# Nanobody mutations at the surface of a YCII-related protein

The target is a YCII-related domain-containing protein from Alphaproteobacteria, and the sequence used may be a single domain of it. The site is a mostly helical surface near its N-terminus, and the binder is a 119-residue nanobody. Nothing here is measured in a laboratory: all structures are computed, and each outcome reflects how a model rates the interface.

Target sequence: MAFFTMHCHHHPDKDEARDAVRPTHREWVKSGGNGLASVLIGSAFLHDDGSPAGHWGILEADTRENAQSFAEGDPFNKNGIVERIQITALPDGFQAHRITERMSG

Starting nanobody: QVQLVESGGGLVQAGGSLRLSCAASGITLSDYSMGWYRQAPGKERELVAGIQSKGDSPYYADSVKGRFTISRDNAKNTVYLQMNSLKPEDTAVYYCAADNEGDPDASYWGQGTQVTVSS

Structure prediction before any mutation:
Amino acid sequence: MAFFTMHCHHHPDKDEARDAVRPTHREWVKSGGNGLASVLIGSAFLHDDGSPAGHWGILEADTRENAQSFAEGDPFNKNGIVERIQITALPDGFQAHRITERMSG
Amino acid sequence: QVQLVESGGGLVQAGGSLRLSCAASGITLSDYSMGWYRQAPGKERELVAGIQSKGDSPYYADSVKGRFTISRDNAKNTVYLQMNSLKPEDTAVYYCAADNEGDPDASYWGQGTQVTVSS
Repeated sequence: MAFFTMHCHHHPDKDEARDAVRPTHREWVKSGGNGLASVLIGSAFLHDDGSPAGHWGILEADTRENAQSFAEGDPFNKNGIVERIQITALPDGFQAHRITERMSG
Repeated sequence: QVQLVESGGGLVQAGGSLRLSCAASGITLSDYSMGWYRQAPGKERELVAGIQSKGDSPYYADSVKGRFTISRDNAKNTVYLQMNSLKPEDTAVYYCAADNEGDPDASYWGQGTQVTVSS
């Protein structure tokens, strides 16, 4: 098991699609992408002007490939909202224990 | 407690129409983004139509544009899906969902209503 950051940058002008897709995105996060990963914590993130820029999280997964598949399988990505996905490994010393209630169940 | 209850499903001939309703209790729908989803046997659940909590710019999947219309009646706390020119490929269980952008845990789903379109 390893830990990763995930940053998924969204295309501009996708507000309607993003709002419509968000319920299935939340289901994807809760299930850990049907078991591909466990989401410790996540959030939307914003441009400096406050407009939506994307979604982000910290993942636990067996492999980087599983973390990548989790990001790619997200309904936001499958519905063309995501422009770019960045998966970055965290070191063995990452203090995962500080997050006691994960977003994935 | 929050409940979303879909109704209006049934059996209809190809080319026909149905109107689905999603009545909400325990929340005020004008505070939520609402969507209609469908799931056919052996397929993933897919978004059909959505409407934002603020403003009235609906979203439609390409497969239903021009045939389906989502609308909201805030006085009745109800969202509707008008489905015209129905095709056999529209056969599915239809679900409504409510989501508040500001609360990542505030997502609610109905139990679904079956729509069957015969050829």

Numbering is sequential along each chain and follows no antibody scheme. Each design mutates the running best and is compared with it. The first running best is the starting nanobody, which the model cannot place on the target with confidence.

## CDR2

Mutating tyrosine 59 to arginine in CDR2 gives a design that comes out behind in the prediction. An aromatic ring gives way to a flexible, positive side chain, but neither version docks reliably, so contacts cannot explain the result.

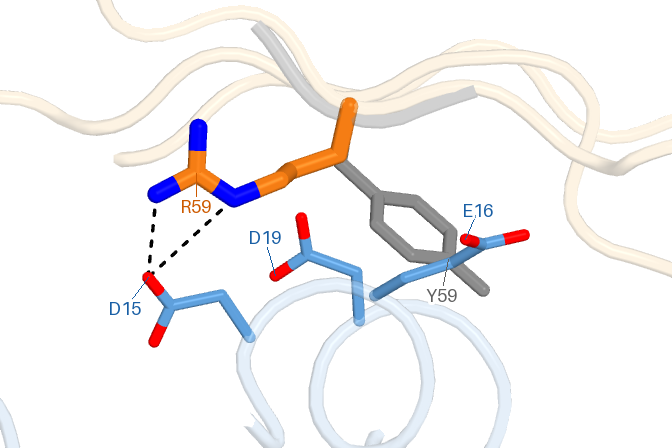
Tyrosine 59 to arginine near target Asp15, Glu16 and Asp19, with the old binder laid onto the new pose (old side chain gray, new one orange, target residues blue). Only one of the repeated predictions is pictured each time, with dashes for its possible hydrogen bonds; the discussion ignores those that don't recur across predictions.

Glutamine 52 to asparagine, also in CDR2, underperforms in silico. The amide is kept on a shorter side chain, and the binder's position remains too uncertain to suggest a cause.

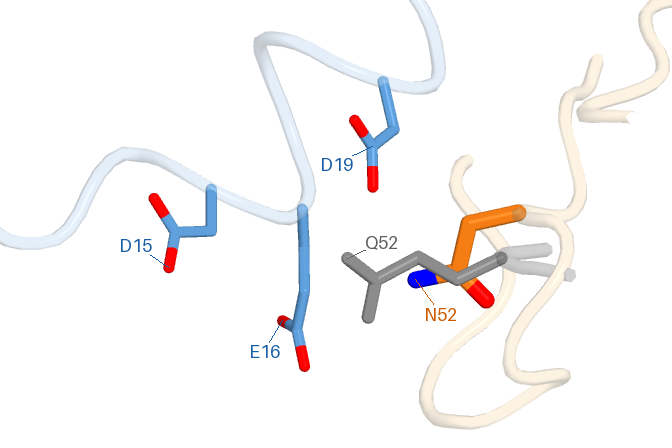
Glutamine 52 to asparagine, with target Asp15, Glu16 and Asp19.

## CDR3 and the CDR2 side of the interface

With glutamate 101 to lysine and alanine 106 to glycine, both in CDR3, the design comes out far ahead in the prediction. A confident pose appears, in which Lys101 rests against target Arg22 and Gly106 grazes target Arg26. The charge reversal or glycine's backbone freedom may help the loop settle, but this design cannot separate them. It becomes the running best.

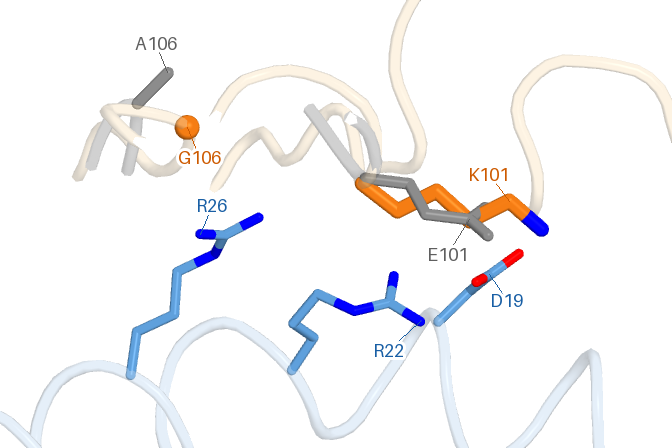
Glutamate 101 to lysine and alanine 106 to glycine, with target Asp19, Arg22 and Arg26.

Glycine 50 to serine in CDR2, together with serine 107 to glycine in CDR3, underperforms by a wide margin in silico, and docking becomes uncertain again. In the running best, Gly50 just reaches target Ala20, while Ser107 lies against target Pro23 and hydrogen-bonds to Arg26. Crowding at 50 or the missing side chain at 107 could be responsible.

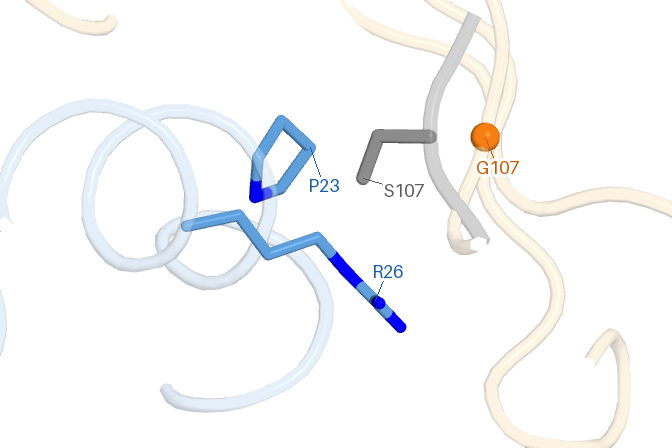
Serine 107 to glycine, with target Pro23 and Arg26.

Pairing aspartate 99 to arginine with glycine 106 to valine in CDR3 puts the design far behind in the prediction, without a dependable pose. Asp99 had packed against target Arg22 and Pro23 and formed salt bridges with Arg22 and Arg26. An arginine would face like charges there, and valine may also crowd or stiffen the loop.

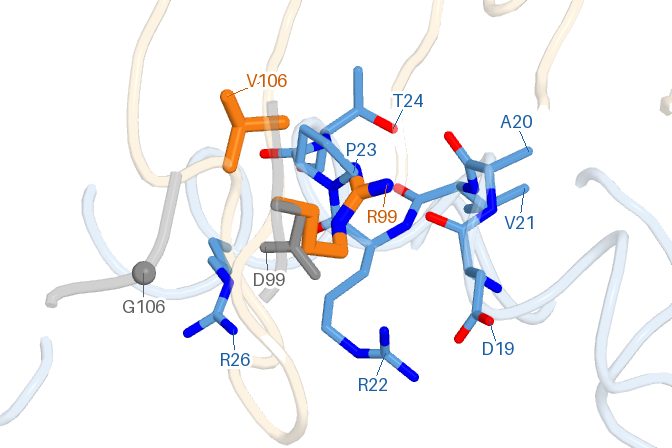
Aspartate 99 to arginine and glycine 106 to valine, laid onto the earlier pose, with target residues Asp19 through Thr24 and Arg26.

A design carrying glutamine 52 to lysine and serine 107 to phenylalanine underperforms heavily in silico and cannot be placed reliably. Gln52 had lain along target Glu16 and Asp19, hydrogen-bonding to the latter. Lysine's charge should suit these acids, so suspicion falls on the bulky ring that replaces the Ser107 hydroxyl, though neither mutation is tested alone.

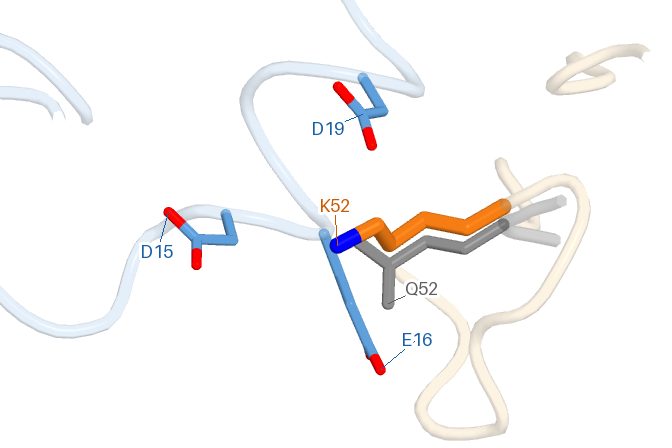
Glutamine 52 to lysine, with target Asp15, Glu16 and Asp19.

Serine 107 to threonine outperforms the running best by a wide margin in silico and is carried forward. Threonine keeps the packing against target Pro23 and the hydrogen bond to Arg26. Its added methyl group may improve the fit or hold the hydroxyl steadier. The contacts themselves do not explain the gain, and binder Trp109 even loses its packing with target Thr24 and its hydrogen bond to Glu27.

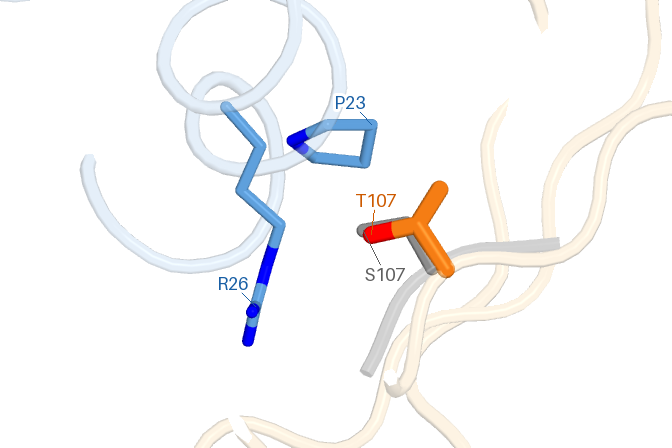
Serine 107 to threonine, with target Pro23 and Arg26.

## The loops around target Asp19

Serine 33 to aspartate in CDR1, combined with aspartate 99 to phenylalanine, comes out behind in the prediction. Ser33 only brushed target Asp19, whereas Asp33 brings a like charge close to it. Phe99 packs against target Asp19 and Pro23 but cannot form the salt bridges to the arginines. Binder Lys101 gains a salt bridge with Asp19, while binder Ala97 and Thr107 lose their packing with Pro23. Either mutation could account for the decline.

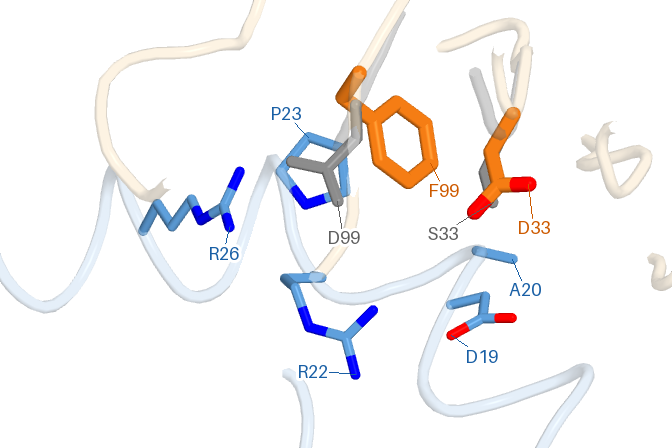
Serine 33 to aspartate and aspartate 99 to phenylalanine, with target Asp19, Ala20, Arg22, Pro23 and Arg26.

Glutamine 52 to arginine comes out about level in the prediction and is not kept. Arginine still lies along target Glu16 and Asp19, and the hydrogen bond to Asp19 becomes a salt bridge. A long polar side chain appears sufficient here, with or without charge.

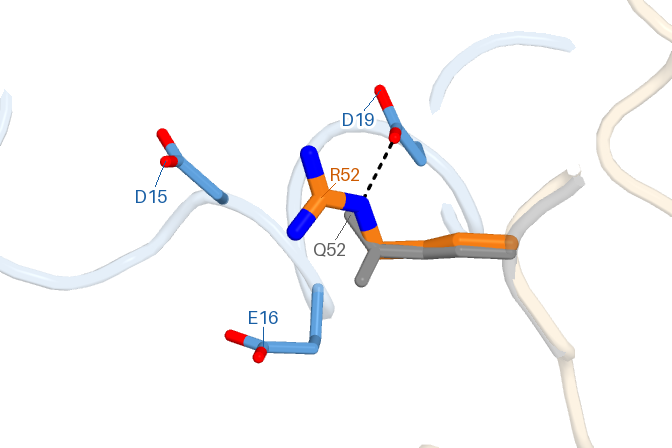
Glutamine 52 to arginine, with target Asp15, Glu16 and Asp19.

Combining glutamine 52 to arginine with serine 53 to alanine in CDR2 leaves performance in silico essentially unchanged, and the running best stands. Arg52 again pairs with target Asp19 and now reaches Asp15, while position 53 makes no lasting contact in either form. Binder Glu44 gains packing against target Trp28, and binder Ala97 loses contact with Pro23.

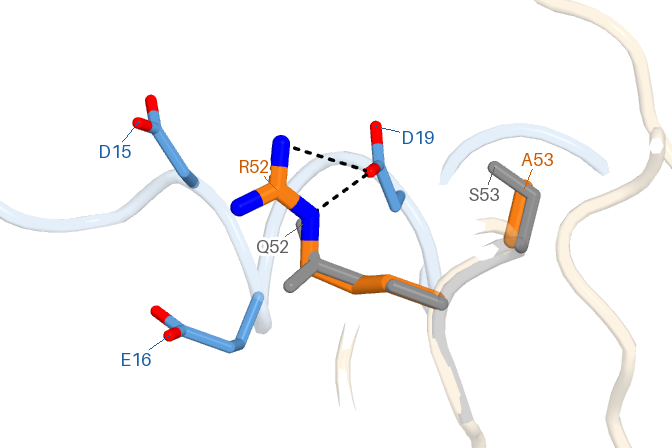
Glutamine 52 to arginine and serine 53 to alanine, with target Asp15, Glu16 and Asp19.

Glutamine 52 to alanine with aspartate 99 to lysine comes out far behind in the prediction, and no trustworthy pose remains. Alanine cannot supply the hydrogen bond to target Asp19, and lysine puts a positive charge where Asp99 paired with the target's arginines. Both changes plausibly contribute.

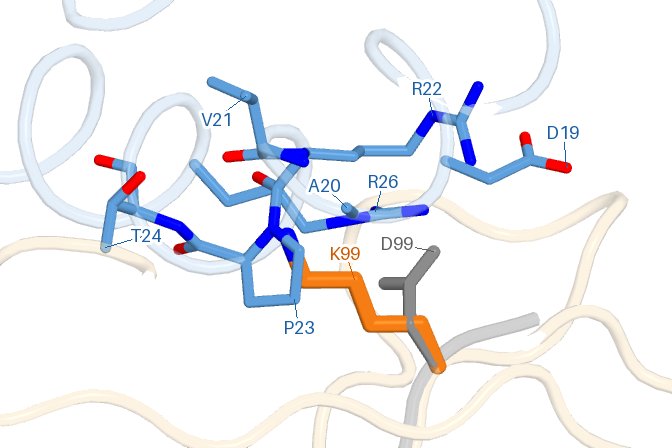
Aspartate 99 to lysine, laid onto the earlier pose, with target residues Asp19 through Thr24 and Arg26.

Reverting lysine 101 to glutamate performs about as well in silico as the running best, which keeps its lysine. Glu101 retains the packing against target Arg22 and adds a salt bridge to it, but sits near the like charge of Asp19, and these effects may cancel. Binder Ala97 again leaves Pro23. The result hints that Gly106 drove the earlier gain, although Thr107 is now present too.

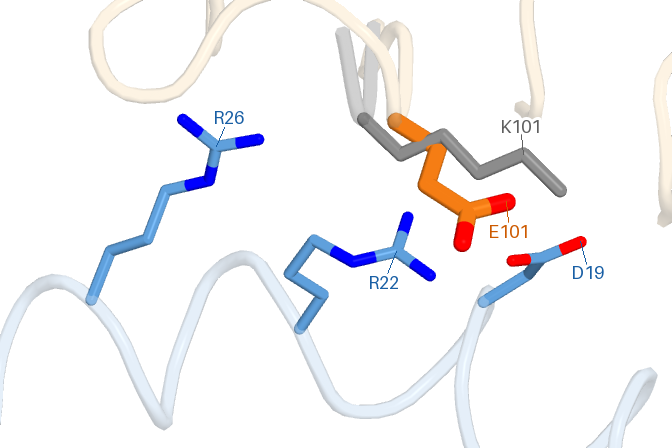
Lysine 101 to glutamate, with target Asp19, Arg22 and Arg26.

Leucine 29 to valine in CDR1 and glycine 102 to serine in CDR3 together come out ahead in the prediction and form the new running best. Neither position contacts the target consistently, before or after. Binder Ser33, however, gains a hydrogen bond to the backbone of target Asp19, while binder Ala97 loses its packing with Pro23. An indirect effect on loop shape is plausible, but cannot be assigned to either mutation.

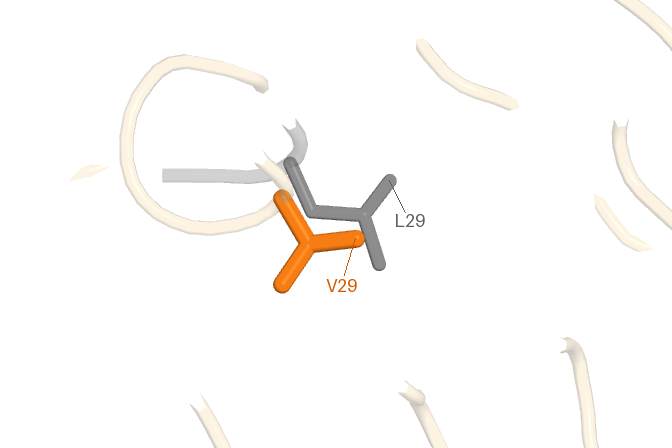
Leucine 29 to valine, with no target residue close enough to be drawn.

## CDR3 at the target's arginines, and the CDR2 flank

Aspartate 99 to tyrosine underperforms markedly in silico. The ring spreads over target Asp19, Arg22, Pro23 and Arg26, and the tyrosine hydrogen-bonds to Arg22, but the salt bridges are gone. Binder Ser33 loses its bond to Asp19 and binder Lys101 leaves Arg22, although binder Trp109 regains its bond to Glu27. Broader packing apparently cannot replace a compact negative charge.

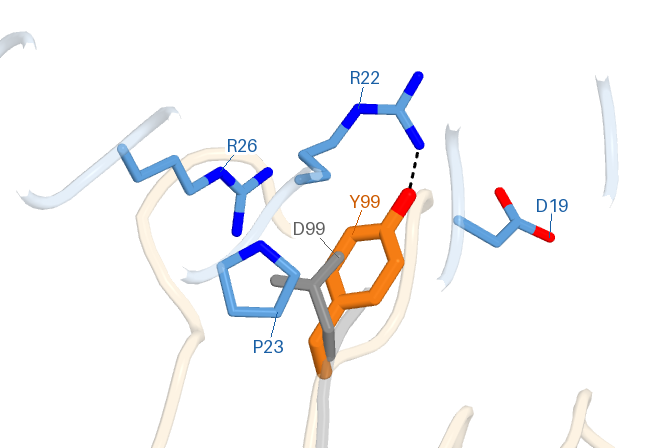
Aspartate 99 to tyrosine, with target Asp19, Arg22, Pro23 and Arg26.

With aspartate 103 to lysine and proline 104 to isoleucine in CDR3, the design roughly ties in the prediction and is not adopted. Both positions hydrogen-bond to target Arg26 through their backbone, before and after, which probably explains why such different side chains are tolerated.

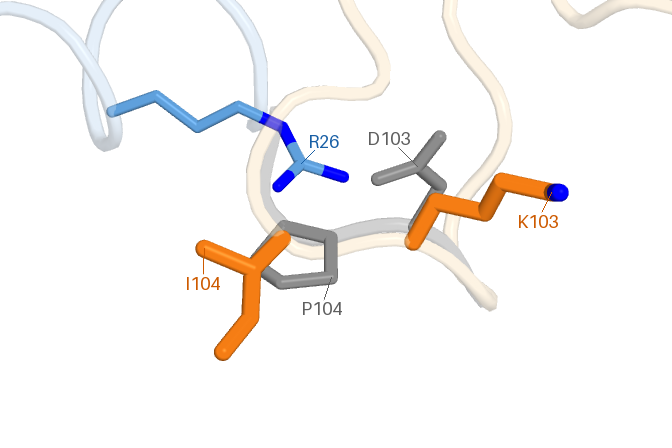
Aspartate 103 to lysine and proline 104 to isoleucine, with target Arg26.

Glycine 50 to arginine plus threonine 107 to serine comes out far behind in the prediction, with no reliable placement. The reversion at 107 undoes a large gain, yet serine there had earlier supported a confident pose. This suggests that arginine adds its own cost, perhaps by crowding target Ala20, which Gly50 lightly touched.

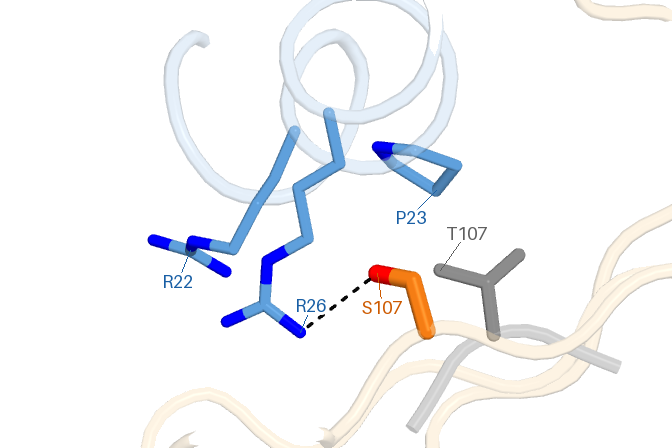
Threonine 107 to serine, with target Arg22, Pro23 and Arg26.

For aspartate 99 to histidine, the outcome is a steep underperformance in silico and loss of the confident pose. Histidine is larger and has no negative charge to offer target Arg22 and Arg26. As a lone mutation, it reinforces the case for aspartate here.

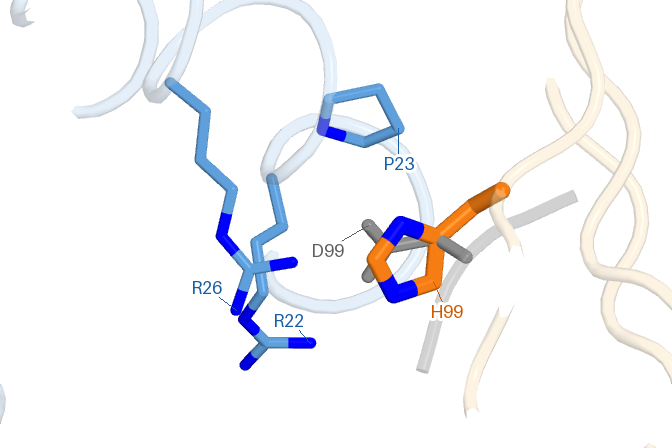
Aspartate 99 to histidine, with target Arg22, Pro23 and Arg26.

Tyrosine 59 to aspartate with proline 104 to alanine comes out behind in the prediction. Asp59 still meets target Glu16, Ala17 and Ala20, but offers less surface and brings an acid toward Glu16. Ala104 loses the backbone hydrogen bond to target Arg26 that proline made, so either change may be at fault.

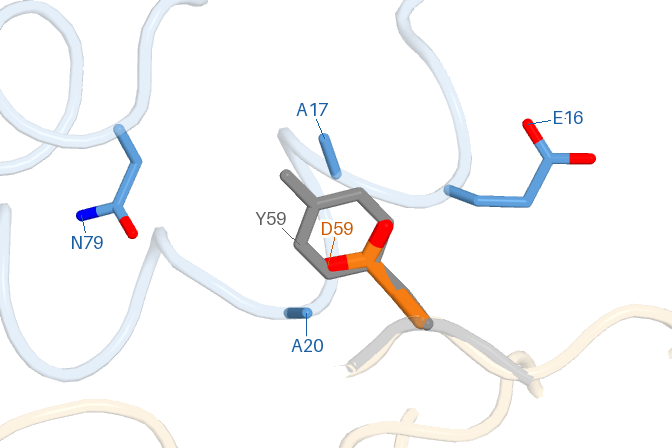
Tyrosine 59 to aspartate, with target Glu16, Ala17, Ala20 and Asn79.

Serine 57 to proline in CDR2, alongside threonine 107 to glutamine, underperforms substantially in silico. Pro57 gives up serine's contact with target Glu16, and Gln107 packs against target Pro23 and Arg26 without threonine's hydrogen bond. Binder Gln52 and Ser33 also lose their hold on target Asp19, although binder Lys101 gains a salt bridge to it. With both loops disturbed, the cause cannot be narrowed to one mutation.

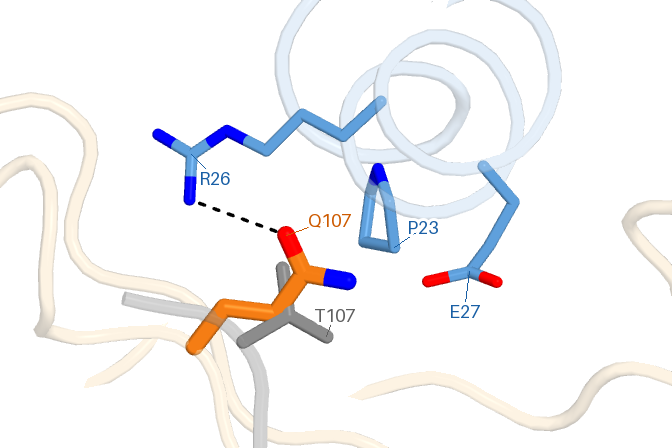
Threonine 107 to glutamine, with target Pro23, Arg26 and Glu27.

## The whole interface

The best design carries leucine 29 to valine, glutamate 101 to lysine, glycine 102 to serine, alanine 106 to glycine and serine 107 to threonine. It comes out far ahead of the starting nanobody in the prediction, and its modelled interface is confident.

Final nanobody: QVQLVESGGGLVQAGGSLRLSCAASGITVSDYSMGWYRQAPGKERELVAGIQSKGDSPYYADSVKGRFTISRDNAKNTVYLQMNSLKPEDTAVYYCAADNKSDPDGTYWGQGTQVTVSS

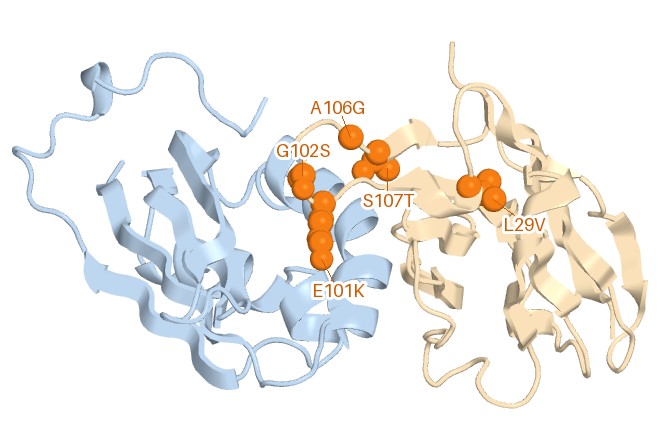
The final complex, with the target pale blue, the binder pale orange and side chains that differ from the start shown as orange spheres.

The predictions favor a CDR3 that engages target Arg22, Pro23 and Arg26 with a compact acid at 99 and a small, branched, hydroxyl-bearing side chain at 107. The backbone of binder residues 100, 103 and 104 also bonds to Arg26. Position 101 accepts either charge, and glycine at 106 is worth keeping, though its effect is never isolated.

Toward target Glu16, Asp19 and Ala20, the predictions favor glutamine or arginine at binder position 52, tyrosine at 59, serine at 33 and 57, and glycine at 50. The evidence for 33, 50 and 57 comes only from paired mutations. The unmutated framework completes the modelled interface: Tyr37 and Leu47 meet target Ala20, Tyr37 and Trp109 cover Pro23, Arg45 pairs with Glu27, and Glu44 hydrogen-bonds to Asn34.

The predictions weigh most clearly against aromatic or positive side chains at 99. More tentatively, they discourage bulk at 50 and 106, an acid at 33 or 59, and losing the hydroxyl at 107.